# Mutations in a helical minibinder against a Geothrix Hpt domain-containing protein

The starting design was a 92-residue minibinder that laid its second and third helices across a mostly helical face of an Hpt domain-containing protein from Geothrix.

Target sequence: MSDRQRPSGQGEEEGARPRSPLLDWAYLDTCLQHGIPEARLLQMVDLFERRFAEDRLHLLEALEAADLARVRASAHRLKGSSGSIGLATLRSRAAAIEAAAKGGDPAACQSALEGFQEVGAASIQAFRDHLRTHAPQ

Starting binder: NDNDPRLVEKYAKKVRAALKAIKALIREIGDKSPELKGTAEMLLEDGENFLKEYYAAARAEKLRRLAGVLKGNANFVAIMFEPEMEEQARRA

Folding the sequences together gives this model.
Amino acid sequence: MSDRQRPSGQGEEEGARPRSPLLDWAYLDTCLQHGIPEARLLQMVDLFERRFAEDRLHLLEALEAADLARVRASAHRLKGSSGSIGLATLRSRAAAIEAAAKGGDPAACQSALEGFQEVGAASIQAFRDHLRTHAPQ
Amino acid sequence: NDNDPRLVEKYAKKVRAALKAIKALIREIGDKSPELKGTAEMLLEDGENFLKEYYAAARAEKLRRLAGVLKGNANFVAIMFEPEMEEQARRA
């Protein structure tokens, strides 16, 4: 994160805001450089947030039922949707759940799920916060 | 300015393919998800405007990156639509 900190002599004693590891900055920078409006990206994350809540519940229900095929399928969808909107850490967490389910290990799935809701919420908030600081409207 | 005509045409073709995919998704969504359809329509318009700009300016690398972005946008739209279709099929 080359822009994490400005030299202290550049005014407000604060450096540039650090780039959150929750976000895929290569993807987001490319979207913003090609003029995809911040309002469009906000619409996309609003749609994602609603589906994340539903897909997470499906994932937990599948795990409670020991239906690892459904856990794998739900995690695969979350990996795809997270990646497609640039939520890098959440994509990684979904990939770990998918791999644990593929391995047939319910305890590994439970471990991979630790903090998943919190990472999802933090990822969505980081996405919105970045757009507010860079959106001219 | 990276105006190799072969690369410009190559990447413009990839951009057009991604735009075609978004257009097909808009038709498939129809009235089943007005918010998703509206978002996809705006992504299509944005992408068409950038294709015109970058093609006219022979910006091959910008066309390449635009193709990647639009492919990602199409994937997002498709994935967001898939759970609704799967849920309804299960209920039938």

Every structure here was predicted, and every verdict on binding came from scoring those modelled interfaces, with nothing measured.

On binder helix 3, F76 sat among target M44, L47, F48, S84 and I85, while V69 met target T30, C31 and I36. Helix 2 ran from target L47 toward the loop at G35 to P37. Along it, binder E35 and D46 formed salt bridges with target R50 and R40, respectively.

## T39L

T39L, in helix 2, scored above the starting design and became the current lead. The threonine had touched target L47, whereas leucine lay against R40, Q43 and M44. Methionine and the aliphatic stems of arginine and glutamine offer a greasy surface, which the longer, nonpolar side chain probably covered better.

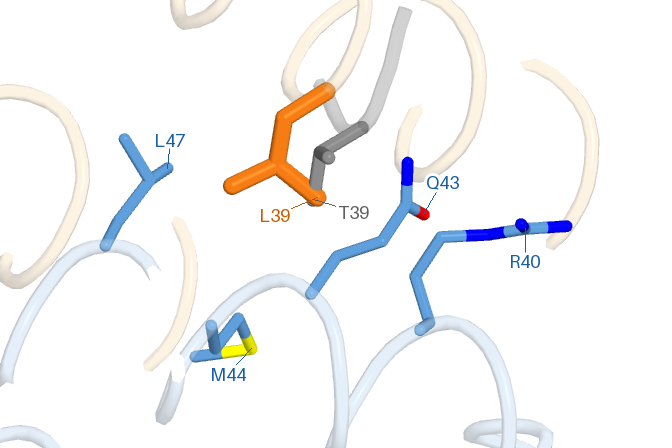
T39L, with the old side chain in gray, the new one in orange, and target R40, Q43, M44 and L47 in blue. Throughout, dashed lines are the polar contacts of just the one model drawn; a bond that most other predictions lack is treated as absent in the text.

## R65E

R65E, in helix 3, scored level with the current lead and was not kept. Both side chains rested against target H34, and glutamate added a hydrogen bond to it. Elsewhere, binder L36 picked up target L47. The tolerance of a full reversal suggested that charge mattered little here.

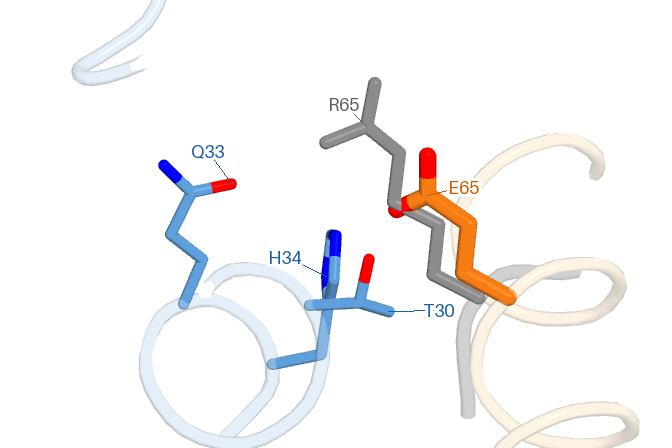
R65E beside target T30, Q33 and H34.

## D46V

A predicted gain came with D46V in helix 2, and it was carried forward. Aspartate had contacted target P37 and paired with R40; valine only grazed target H34, G35 and I36. Around it, binder M42 gained target I36 and P37 and binder Y54 reached target H34, although binder L43 lost target R40. Removing the charge may have let the helix settle against this largely nonpolar loop, with the neighbors supplying the benefit.

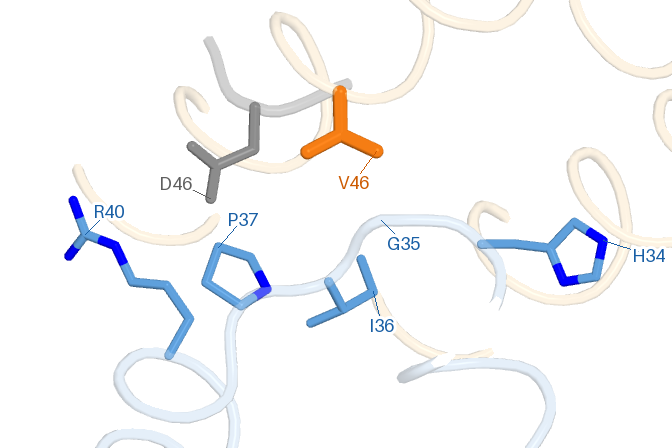
D46V with target H34, G35, I36, P37 and R40.

## N73L

With N73L in helix 3, the mutant scored above the current lead and replaced it. Asparagine had touched target M44 and hydrogen-bonded to Y27. Leucine gave up the side-chain hydrogen bond, kept a backbone one, and nestled among target Y27, C31, I36 and M44. Filling that hydrophobic hollow was apparently worth more than the polar contact.

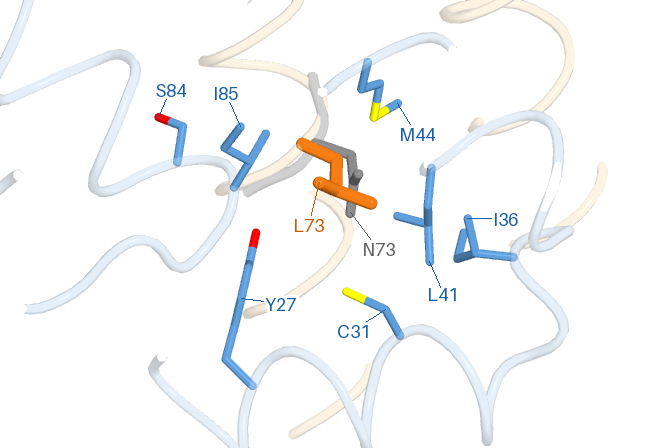
N73L among target Y27, C31, I36, L41, M44, S84 and I85.

## V69Y and P83E

Pairing V69Y in helix 3 with P83E in the following loop made no appreciable difference, so neither was retained. Tyrosine still touched target C31 but exchanged Y27 and T30 for H34 and I36. Where proline had made no lasting contact, glutamate reached target R51 and formed a salt bridge with R77, but also approached the like-charged D55. Favorable and unfavorable changes may have cancelled, though the pair could not be separated.

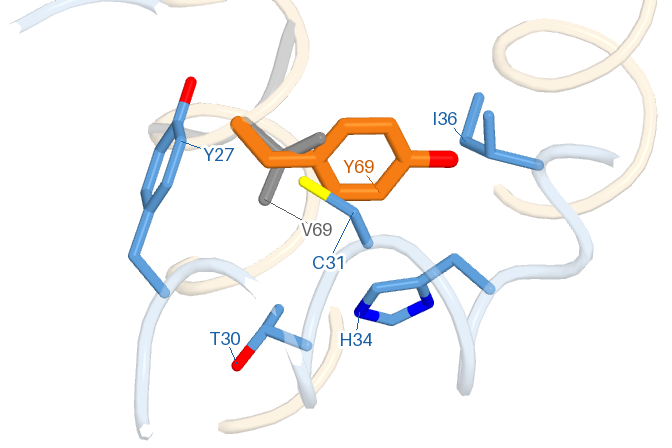
V69Y near target Y27, T30, C31, H34 and I36.

## L39W

L39W scored far below the current lead and was discarded. From helix 2, tryptophan met the same target residues as leucine, R40, Q43 and M44, and even hydrogen-bonded to the R40 backbone. Over on helix 3, however, binder L73 lost target Y27 and C31, and binder R65 lost target T30. The bulky indole plausibly propped the neighboring helix away from its site.

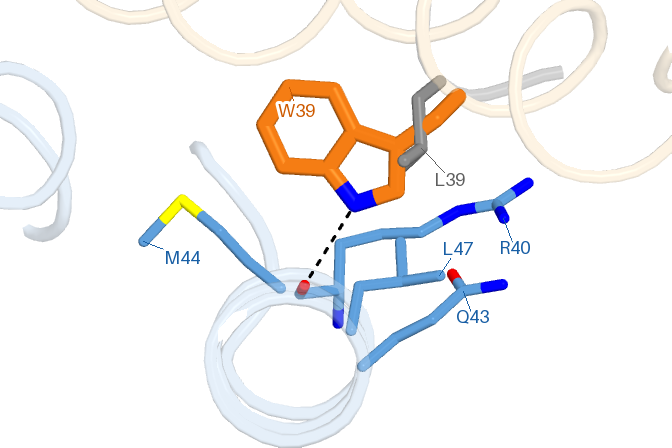
L39W against target R40, Q43, M44 and L47.

## L73F

L73F brought a large predicted loss, and leucine stayed at this helix 3 position. Phenylalanine kept target Y27, C31, I36 and M44 and extended to L41, but the backbone hydrogen bond to Y27 disappeared, as did the contact between binder V46 and target I36. The hollow seemed to have a limit on size or shape that a rigid ring exceeded, however many residues it touched.

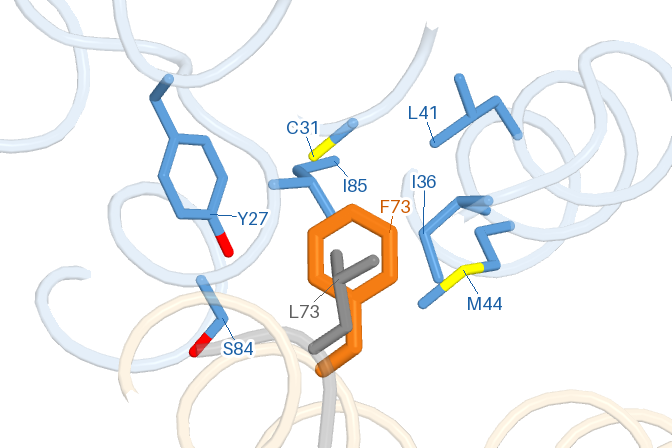
L73F among target Y27, C31, I36, L41, M44, S84 and I85.

## E35K and K62E

The double charge reversal, E35K in helix 2 and K62E in helix 3, scored on a par with the current lead, which stood. Binder K35 remained against target L47 but lacked glutamate's hydrogen bond to Q43 and salt bridge with R50. Binder E62 only brushed target H34, where lysine had made a backbone hydrogen bond. These polar links looked dispensable, perhaps because water competes well for such partners.

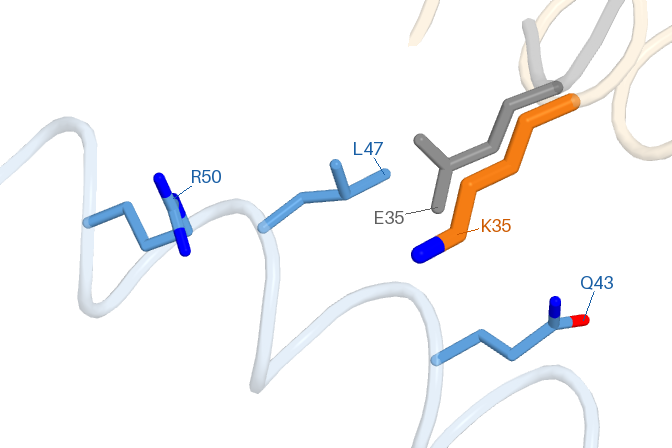
E35K beside target Q43, L47 and R50.

## R65M

Neither a predicted gain nor a loss followed from R65M in helix 3, and it was left behind. Methionine leaned on target T30 just as arginine had in the current lead. An aliphatic stem presumably sufficed for that contact, again leaving little role for the charge.

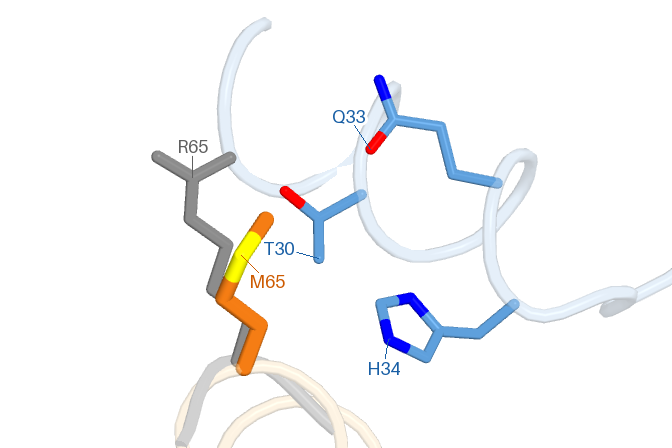
R65M with target T30, Q33 and H34.

## E35W

The helix 2 mutant E35W scored below the current lead and was dropped. Tryptophan spread over target Q43, M44 and L47, giving up the hydrogen bond to Q43 and the salt bridge with R50. The mutant carrying lysine here had shed those too without penalty, so crowding was the likelier cause. Consistent with that, binder L39, a turn along the helix, lost target R40 and Q43.

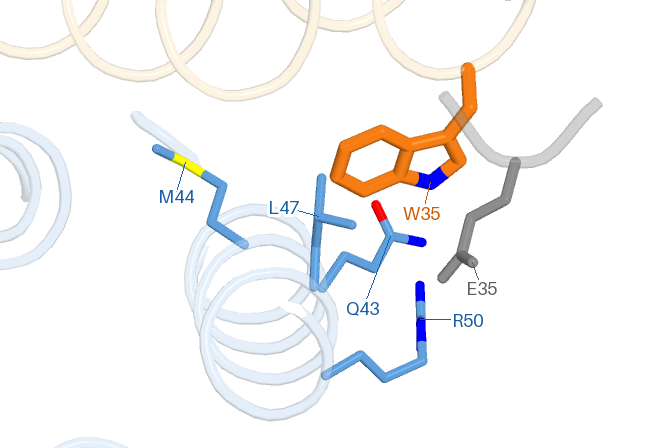
E35W alongside target Q43, M44, L47 and R50.

## R65Q and I79L

Together, R65Q and I79L in helix 3 gave a predicted gain, and both entered the current lead. Glutamine kept target T30 and added contact with H34, including a hydrogen bond. Leucine covered target G80 and S81, as isoleucine had. Binder V46 and F50 gained target G35, while binder L73 lost target Y27, backbone hydrogen bond included.

Leucine generally suits a helix better than isoleucine, and glutamine may have fitted well beside the histidine. Neither was tested alone, so the credit belonged to the pair.

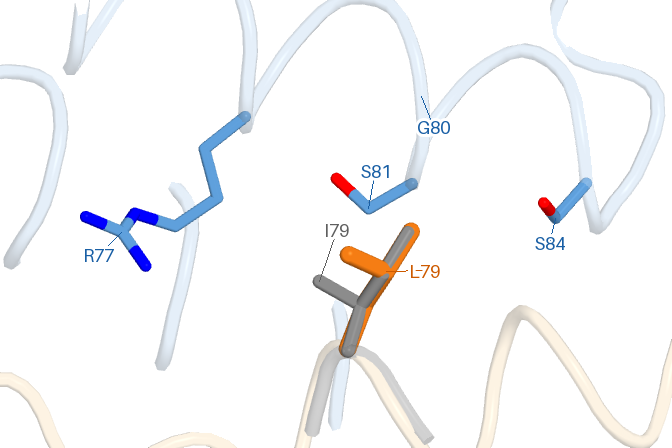
I79L near target R77, G80, S81 and S84.

## Q88S

Q88S, in helix 4, left the prediction essentially unchanged and was not adopted. Neither glutamine nor serine engaged the target consistently, so the swap had little to act on. A new contact between binder P83 and target R77 brought no evident benefit.

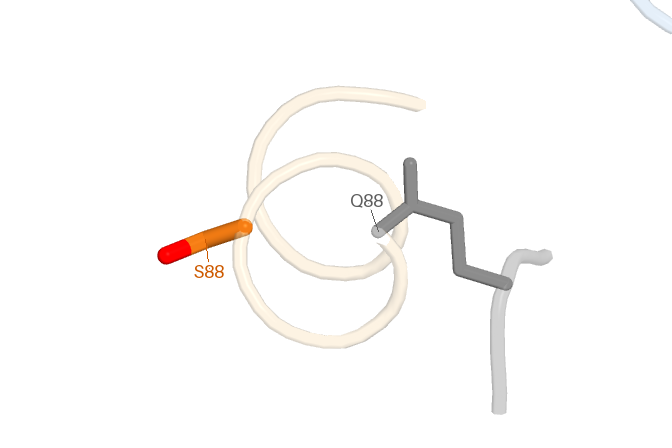
Q88S, with the old binder laid onto the new pose and no target residue near enough to draw.

## F76I

A large predicted loss followed F76I in helix 3, so phenylalanine was retained. Its ring had spanned target M44, F48, S81, S84 and I85. Isoleucine held on to S81, S84 and I85 but fell short of M44 and F48, and binder V46 and F50 also slipped from target G35. Hydrophobicity alone seemed insufficient in a pocket that suited the reach and flat face of an aromatic ring.

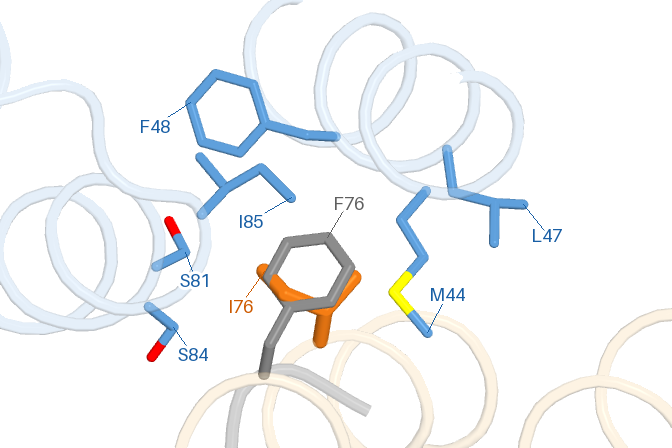
F76I among target M44, L47, F48, S81, S84 and I85.

## L39D and V69S

Combining L39D in helix 2 with V69S in helix 3 put the mutant far below the current lead, and both were rejected. Aspartate formed a salt bridge with target R40 and still touched M44, but lost Q43. Serine merely skimmed the surface where valine had lodged against target T30, C31 and I36. Stripping nonpolar packing from both helices probably cost more than an ion pair could repay, though each mutation's share was unresolved.

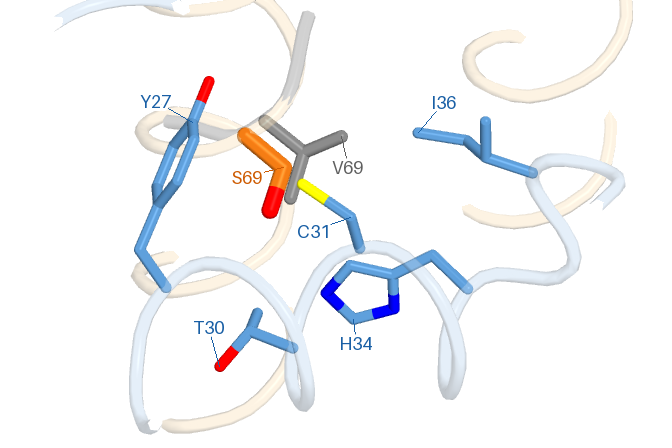
V69S near target Y27, T30, C31, H34 and I36.

## E87D

E87D scored about even with the current lead and was set aside. It shortened an acidic side chain on helix 4 while preserving the charge, and neither version held a persistent contact with the target.

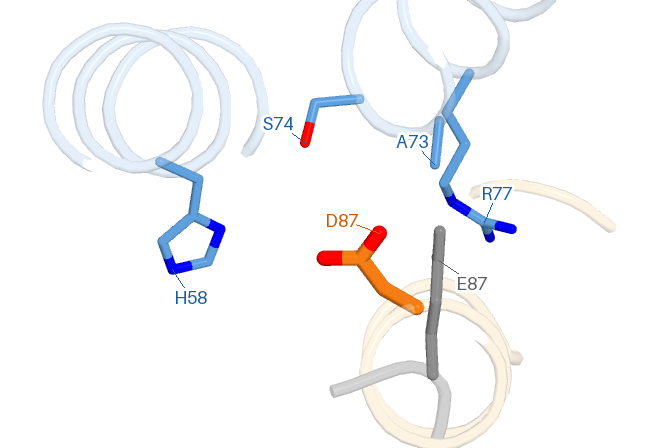
E87D with target H58, A73, S74 and R77.

## F50Y

The outcome for F50Y, in helix 2, was neutral, and phenylalanine stayed. Either ring lay against target H34 and G35. The added hydroxyl found no hydrogen-bond partner on the target and appeared to be simply tolerated.

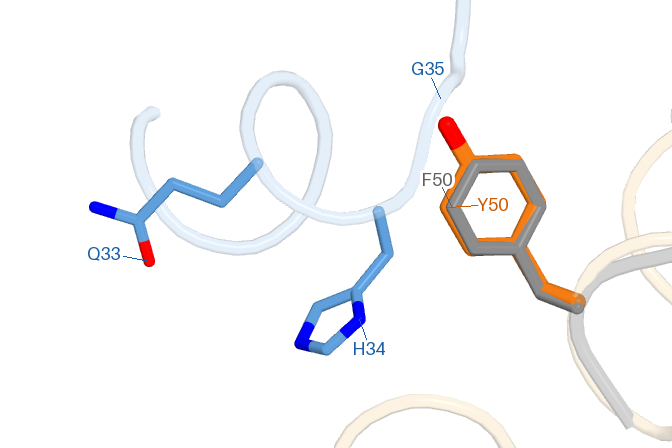
F50Y beside target Q33, H34 and G35.

## Q65E and G72A

Q65E and G72A, both in helix 3, roughly matched the current lead and were not carried forward. Glutamate reproduced glutamine's contacts with target T30 and H34, hydrogen bond included. Alanine touched target Y27 and made a backbone hydrogen bond to S84, residues that glycine had scarcely reached. Binder L73 lost target C31, however, which may have offset the added contacts.

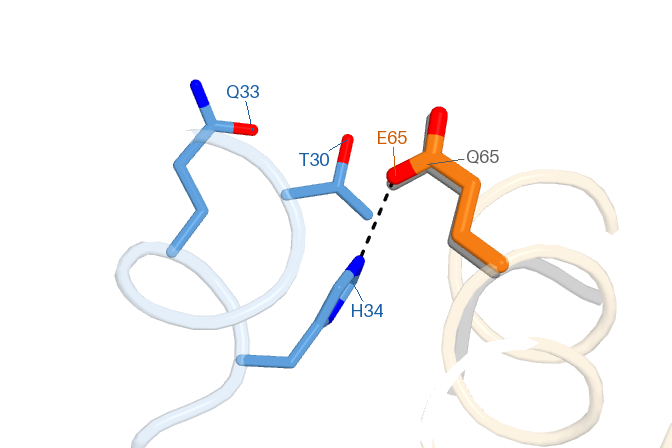
Q65E with target T30, Q33 and H34.

## The resulting design and what the target favored

The best design carried T39L, D46V, R65Q, N73L and I79L. It scored far above the start, and its interface was predicted with confidence.

Final binder: NDNDPRLVEKYAKKVRAALKAIKALIREIGDKSPELKGLAEMLLEVGENFLKEYYAAARAEKLRQLAGVLKGLANFVALMFEPEMEEQARRA

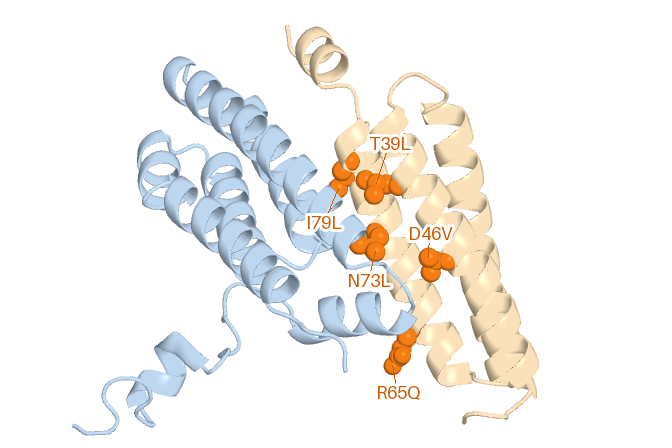
The final complex, with the target in pale blue, the binder in pale orange, and side chains that differ from the start as orange spheres.

The predictions favored a hydrophobic core of well-sized side chains around target M44. That meant leucine at binder position 39 against target R40 and Q43, leucine at binder position 73 among target C31, I36 and L41, and phenylalanine at binder position 76 reaching target F48 and I85. Beside the target loop at G35 and I36, they preferred valine at binder position 46 to a salt-bridging aspartate. Binder Q65 and L79 were favored as a pair.

The rim was more forgiving. Binder position 65 accepted either charge or none, position 50 took phenylalanine or tyrosine, and the helix 4 mutations made little difference. Extra hydrogen bonds and salt bridges were poor guides to predicted binding. The changes to avoid, on these predictions, were bulky rings at binder positions 35, 39 and 73, a shorter branched side chain at 76, and small polar residues at 39 and 69 together.